# Designing a minibinder for carboxymethylenebutenolidase

Target, carboxymethylenebutenolidase: MTFTMPRTLKLVVAALLLPLATGAMQAQDWAKTRLEASPRHHEYVPLKHGDRTVQAFVVYPEVKTKAPVVILIHEIFGLSDWAKEMADELAAQGFIVIAPDLLTGFGPNGGGSDAFPNQDASVKAVSGLDPAVVNADLDAAADYGKKLPAANGKLAVTGFCWGGGKSFAFAAHRKDLSAAFVFYGPGPSDVTTITAPVYGFYAGNDARIGATLPATTDAMKAAGKKYEPITYDGAGHGFMRAGEDPGNTVPGNKTAREQAFTRLVTLIKEMKAAPVAANARRNKTVAQRSQPAASCHANTDTAKANPTPQPIETTAIM

Starting binder: MSLYEILKKIITENNYDEFVDFLADFPEIIKVITEEALQKILEYYKNGDYKKAVEEMIKELNK

Folding the sequences together gives this model.
Amino acid sequence: MTFTMPRTLKLVVAALLLPLATGAMQAQDWAKTRLEASPRHHEYVPLKHGDRTVQAFVVYPEVKTKAPVVILIHEIFGLSDWAKEMADELAAQGFIVIAPDLLTGFGPNGGGSDAFPNQDASVKAVSGLDPAVVNADLDAAADYGKKLPAANGKLAVTGFCWGGGKSFAFAAHRKDLSAAFVFYGPGPSDVTTITAPVYGFYAGNDARIGATLPATTDAMKAAGKKYEPITYDGAGHGFMRAGEDPGNTVPGNKTAREQAFTRLVTLIKEMKAAPVAANARRNKTVAQRSQPAASCHANTDTAKANPTPQPIETTAIM
Amino acid sequence: MSLYEILKKIITENNYDEFVDFLADFPEIIKVITEEALQKILEYYKNGDYKKAVEEMIKELNK
């Protein structure tokens, strides 16, 4: 039991979110409309691993050439209309996008995100997910994507808010990523296993996540890992959704959304062969280069890089 | 930056997504908050007074 919330707070959180979740569902009608108008192929695919099956929303680009695969990790709201619309927007850029419904099987009657009666119920369920199960679900999505005939062999993960933190954590878990993209999410407690470049997208008006960035930057540097955070002034947490919402009243959200989407697409198009392939070539070619690129002398300084300075996922910020 | 200072900034930012994400990441806050304080926080959120809800939570942490 890694995460326990007293019964009282679970009820309070759910009740607190009811009116806002209803409003948020109405606010996402624009995303549903865009998704339904899309000319791209959409499908749901069951992804089995062990005794668990995860439904994944899959969107194919309108190109005949092979494409990179992007795993998209939804927000704390589950696989919402916006999460699917975001997957469709990335597919419009020429990418195969796989968005697993991480709530599969946790809903009423064993359903997924769409089975929850409101967004508050989805928030409660997402916040209770076991990180190990999340990583296994994401592994199943990545394995499926890499085997698609239309895949070009490049694999990335991207995630937003809660999913941003899970994208960062997945980079520490999975070794064949070409890149990881983190939207306003904290880093994992141990970054020393990350092999892919990590690109961060942060809001200037996001006190909790913003407070994590110095420690994350220091930990990634000490471990010898590539980390490129960008902070978008005037934007708030969740600007990738809010910035394309027609009802958005914060100009900085729109600007950040446009700039961040352009950066994301550019980086996916430019990403190199997976670092795992580079590590395998290194193991074959040079038995005793001093260290792997990810761990040169950083292992001798492990005490400084290892003390898990991740104030968001595992510690109260004090 | 302390948890208290972060929570005060969250109320200034008045961002629903940020507040929801904060609540989900800090279950330890629940261990120190009284049921009466939680009901007050709930009432503020029901009425759309998100800043007051966060302010009440900070107040309970500073007992």

All structures here are computed, and whether a change strengthens, weakens or preserves binding is predicted rather than measured.

## The binder's first two helices and helix 4

Does a candidate with Asn15Glu and Leu42Tyr retain, exceed or fall short of the starting design's predicted binding?

Result: It falls short. Binder Asn15, in a loop, hydrogen-bonds to the backbone of target His237, while Leu42 in helix 4 has no steady contact. The candidate cannot be placed confidently. Glutamate may disrupt the hydrogen bond, but the two substitutions cannot be separated.

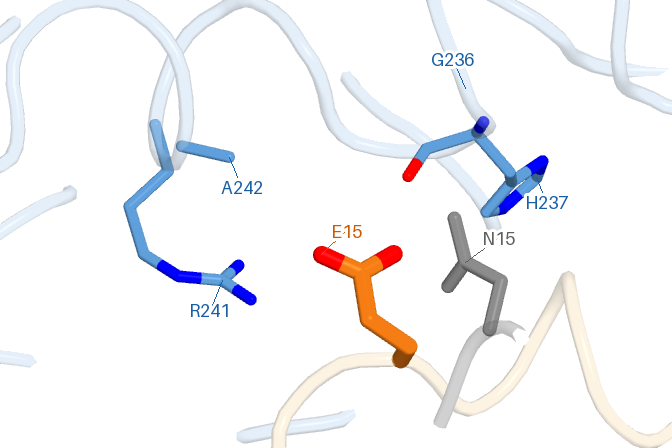
Asn15Glu overlaid on the earlier pose near target His237 and Arg241, with the old side chain gray, the new one orange and target residues blue. In every panel, a dashed line is a polar contact in that particular model; the description keeps to bonds found in a majority of the models.

Does Ile41Val improve predicted recognition of the target?

Result: No, recognition worsens. Binder Ile41, in helix 4, has no lasting target contact, and valine yields no reliable pose. Contacts do not explain this, though the smaller side chain might loosen the binder's own packing.

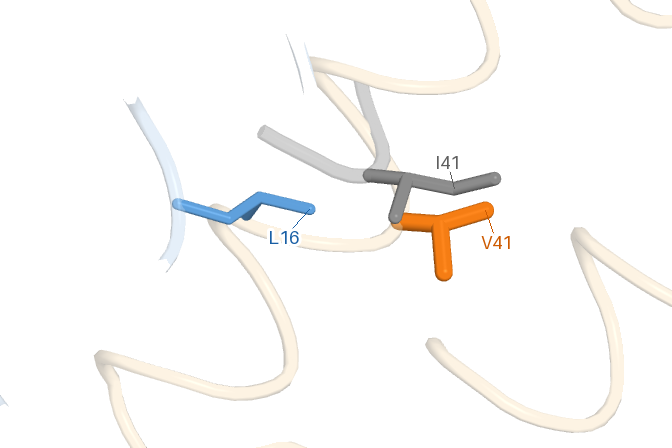
Ile41Val overlaid on the earlier pose, with target Leu16.

What binding outcome is expected from Ile6Leu with Glu18Val?

Result: Binding is likely impaired. Binder Ile6, in helix 1, rests against target Arg208. Glu18, in helix 2, lies against target Asp206 and His237 and hydrogen-bonds to the backbone of Ala207 and Arg208. Valine's side chain cannot make such bonds, which may matter, but the pose is uncertain and either substitution could be responsible.

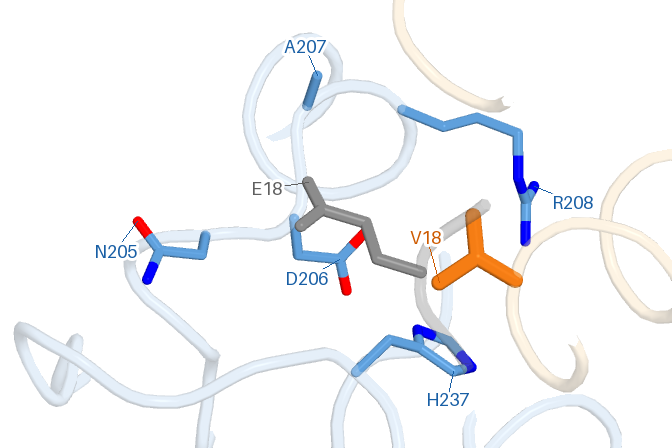
Glu18Val near target Asp206, Ala207, Arg208 and His237.

After Glu18Asp, does predicted binding go down?

Result: No, it goes up substantially. The shorter side chain gives up glutamate's backbone hydrogen bonds and forms a salt bridge with target Arg208. It still touches His237 and remains near the like-charged Asp206.

The pose shifts, bringing binder Asp17 against target His237, binder Val20 against target Phe77, and binder Asp21 into a hydrogen bond with the backbone of target Trp162. Some helix 1 contacts are lost. A shorter acid plausibly pairs with the arginine while letting helix 2 seat better. This candidate becomes the working design.

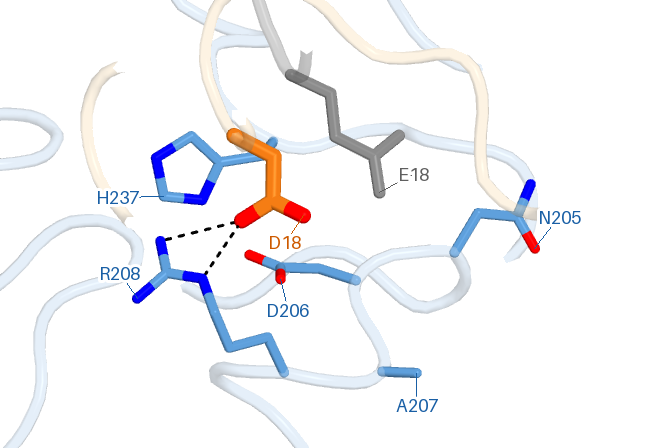
Glu18Asp near target Asp206, Arg208 and His237.

## Helix 2, the following loop and the periphery

Do Ala24Ser and Phe26Tyr together retain, exceed or fall short of the working design's predicted binding?

Result: They fall far short. Binder position 24, in helix 2, touches target Ser127 as either alanine or serine. Loop residue Phe26 has no steady partner, and tyrosine only grazes target Thr308. The pose moves, and binder Asp17 leaves target His237. Serine favors helices less than alanine does, but this pairing cannot show which added hydroxyl is costly.

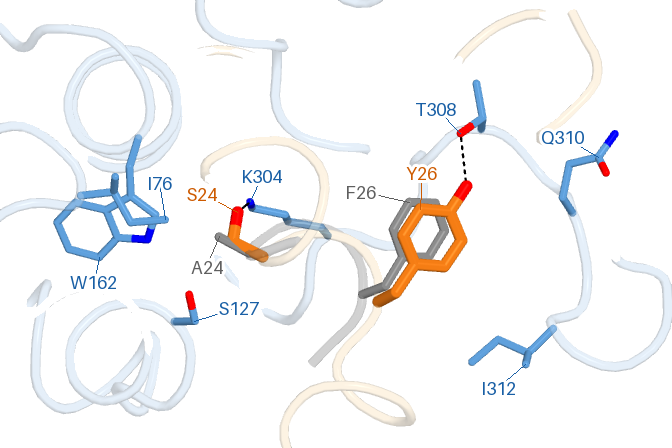
Ala24Ser and Phe26Tyr with target Ser127, Trp162 and Thr308.

Does Val20Ala improve predicted recognition?

Result: No, recognition worsens sharply. Binder Val20, in helix 2, nestles against target Ile76, Phe77 and Val123. With alanine, no convincing pose emerges. Removing two methyl groups probably leaves this hydrophobic patch underfilled.

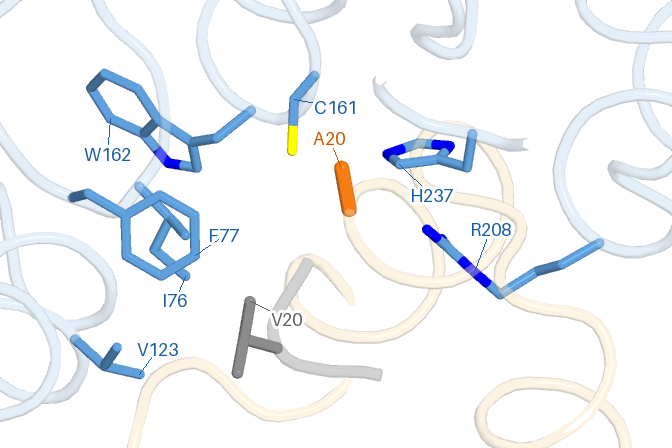
Val20Ala overlaid on the earlier pose near target Ile76, Phe77 and Val123.

What is the expected outcome of Leu3Lys with Gln39Gly?

Result: Binding is likely comparable. Binder position 3, in helix 1, makes no steady target contact in either form. Gln39, in helix 4, hydrogen-bonds to the backbone of target Asp120, which glycine merely brushes. Binder Tyr16 also loses its hydrogen bond to Asp120, while the backbone of binder Ile30 gains one to target Lys124. Gains may offset losses, and the working design stays unchanged.

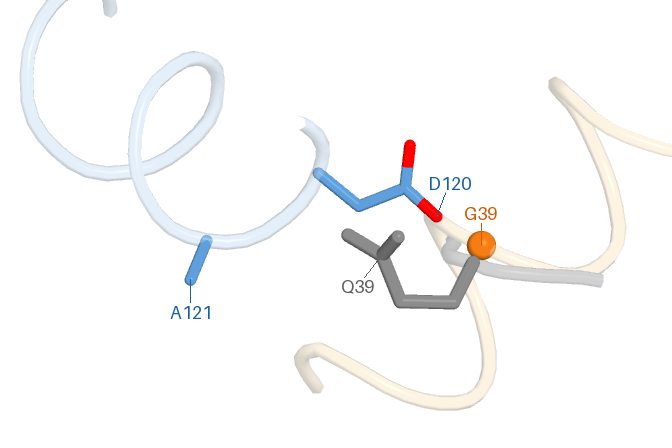
Gln39Gly beside target Asp120 and Ala121.

With Phe26Tyr alone, does predicted binding go down?

Result: Yes, it does. Where the binder's phenylalanine has no steady contact, tyrosine makes only a glancing one with target Pro307. The pose shifts, and binder Leu38 loses target Lys124. The hydroxyl seems to unsettle the arrangement without finding a useful partner. The larger drop with Ala24Ser present suggests that serine adds a cost of its own.

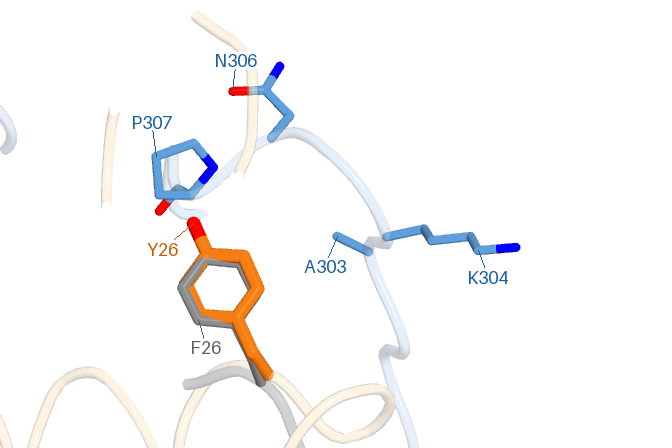
Phe26Tyr near target Asn306 and Pro307.

## Helices 3 and 4

Does Leu38Glu retain, exceed or fall short of the working design's predicted binding?

Result: It falls far short. Binder Leu38, in helix 4, lies against target Lys124. Glutamate might seem a natural partner for lysine, yet the complex cannot be modelled with confidence. Leucine probably fits against the lysine's hydrocarbon stem, where a charged group would be hard to accommodate.

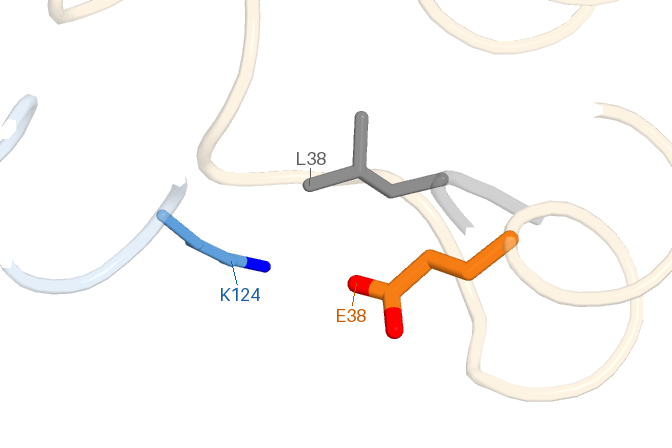
Leu38Glu overlaid on the earlier pose beside target Lys124.

Does Leu42Phe improve predicted recognition?

Result: No, recognition becomes much worse. In the working design, binder Leu42 in helix 4 leans on target Asp120. Phenylalanine leaves the pose unresolved. Although both are hydrophobic, a rigid ring may not fit the space that leucine occupies.

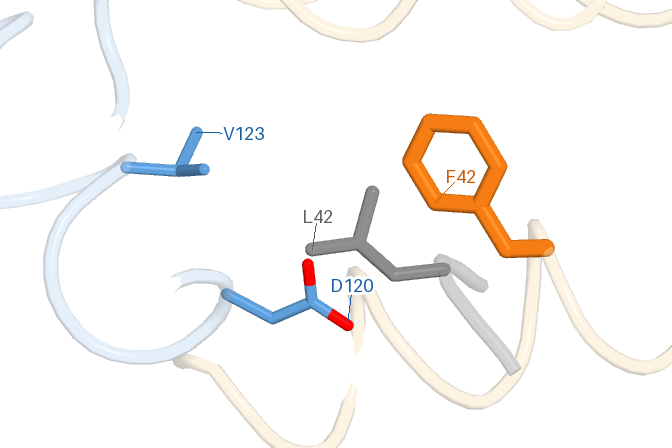
Leu42Phe overlaid on the earlier pose near target Asp120 and Val123.

What outcome is expected from Ile29Glu?

Result: Binding is likely severely impaired. Binder Ile29, in helix 3, has no consistent target partner, so no lost contact explains the lack of a dependable pose. A charge here may disturb the hydrophobic packing that holds the binder's helices together.

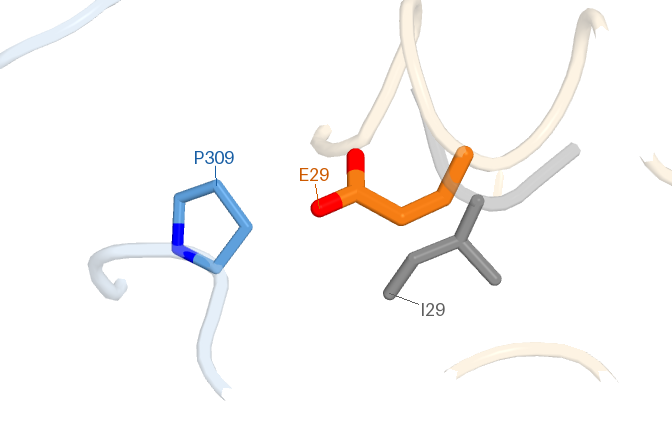
Ile29Glu with target Pro309.

After Leu42Val, does predicted binding go down?

Result: Yes, steeply. Valine replaces the leucine that meets target Asp120, and the binder again has no trustworthy placement. Valine is shorter and less suited to a helix. Since both larger and smaller hydrophobic side chains fare badly, this position appears to depend on leucine's shape.

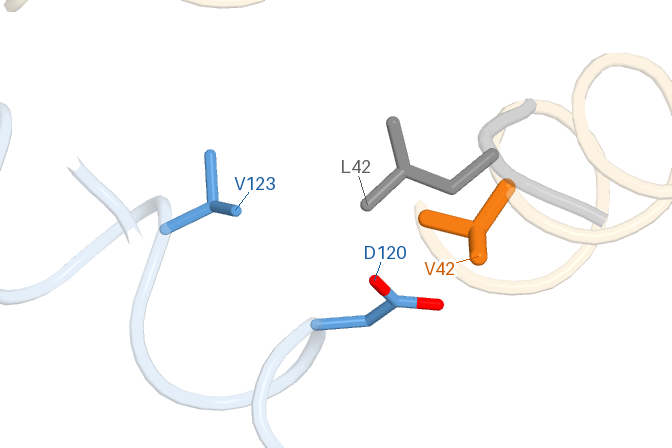
Leu42Val overlaid on the earlier pose near target Asp120 and Val123.

Does Leu38Trp retain, exceed or fall short of the working design's predicted binding?

Result: It falls short, though by less than Leu38Glu. Tryptophan keeps leucine's contact with target Lys124, reaches Val123 and hydrogen-bonds to the backbone of Asp120. However, binder Gln39 loses its bond to that backbone, binder Ile30 leaves Lys124, and binder Asp17 leaves target His237. The bulky ring seems to win contacts at its neighbors' expense.

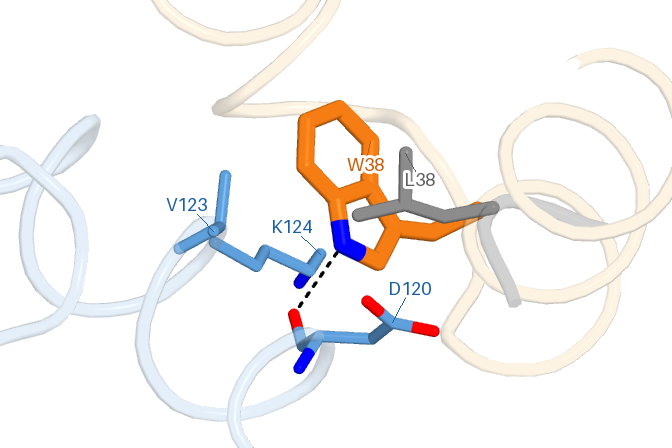
Leu38Trp with target Asp120, Val123 and Lys124.

## Helix 2 and its surroundings

Do Phe22Ile and Glu43Gln together improve predicted recognition?

Result: Yes, recognition improves greatly. Binder position 22, in helix 2, sits against target Arg208 as either phenylalanine or isoleucine. Position 43, in helix 4, has no steady target contact before or after. The pose adjusts so that binder Ile6 and Asp21 pack against Arg208 and binder Glu13 reaches target Asn205, while binder Asp17 and Ala24 leave target His237 and Ser127, respectively.

The smaller isoleucine may let its neighbors close around the arginine, and glutamine removes a negative charge from an acidic binder. Neither is tested alone, and similar Arg208 contacts appear in poorer candidates, so the cause remains uncertain. Both substitutions join Glu18Asp in the working design.

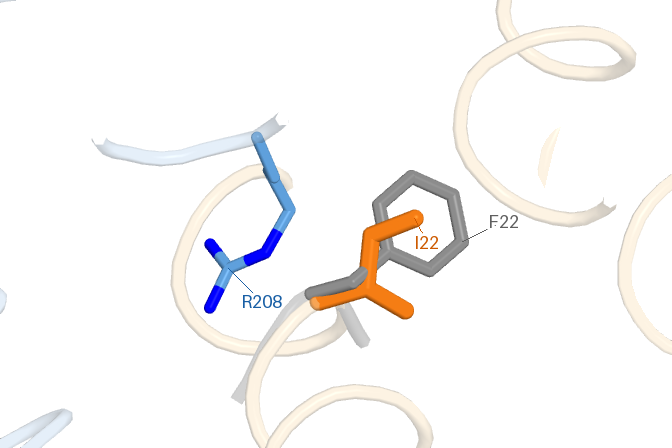
Phe22Ile beside target Arg208.

What is expected from Val20Ile with Leu42Tyr?

Result: Binding is likely heavily impaired. Binder Val20 contacts target Ile76, Phe77 and Val123, and binder Leu42 contacts target Asp120. Enlarging both gives no credible pose. Tyrosine is suspect given the Leu42Phe result, but isoleucine could also crowd its patch, and this candidate cannot distinguish the two.

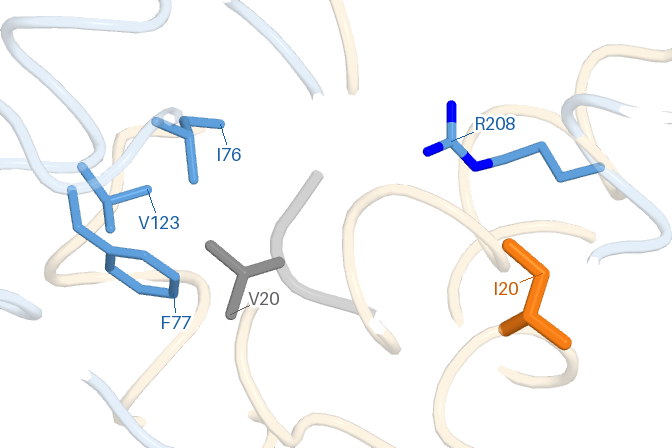
Val20Ile overlaid on the earlier pose near target Ile76, Phe77 and Val123.

After Pro27Ser, does predicted binding go down?

Result: Yes, by a wide margin. Binder Pro27, in the loop after helix 2, only skims target Ser127, and with serine the pose becomes uncertain. So light a contact hardly explains the drop. Proline's restricted backbone may help position helix 3.

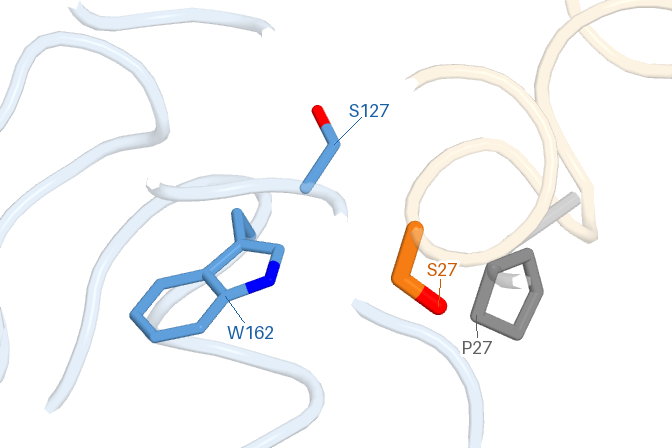
Pro27Ser overlaid on the earlier pose near target Ser127 and Trp162.

## What this target wants from a binder

The best design carries Glu18Asp, Phe22Ile and Glu43Gln. It is predicted to bind far better than the starting design, with a confidently modelled interface.

Final binder: MSLYEILKKIITENNYDDFVDILADFPEIIKVITEEALQKILQYYKNGDYKKAVEEMIKELNK

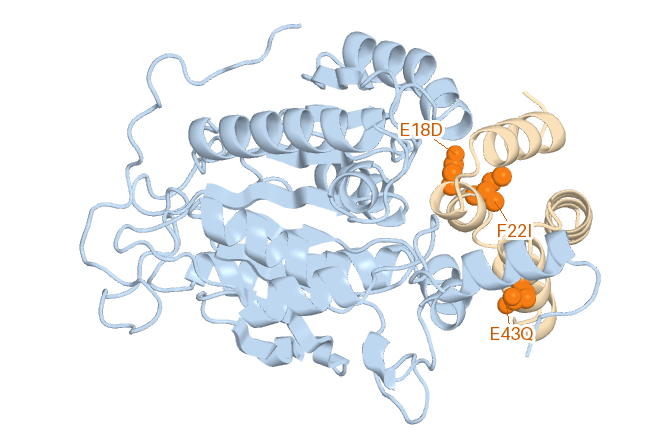
The whole final complex, with the target pale blue, the binder pale orange and side chains that differ from the start as orange spheres.

The predictions favor an acidic face on helix 2. Binder Asp18, Asp21 and Asp25 form salt bridges with target Arg208, and binder Asp17 pairs with target Arg241. Position 18 does much better with the short aspartate than with glutamate. Binder Ile6 and Ile22 add nonpolar packing against Arg208, although the benefit of Ile22 cannot be separated from that of Gln43. Binder Asn15 and Asp21 hydrogen-bond to target His237.

Beside this charged cluster, the models favor valine at binder position 20, against target Ile76, Phe77 and Val123, with binder Tyr16 reaching Phe77 and Asp120. Helix 4 does best with leucine at both 38 and 42, covering target Val123, Lys124 and Asp120, while binder Lys46 adds a salt bridge to Asp120.

The predictions argue against shrinking Val20, putting an acid or tryptophan at 38, or changing the size of Leu42. They also favor keeping binder Phe26, Pro27, Ile29 and Ile41, which hardly meet the target but may hold the binding surface in shape.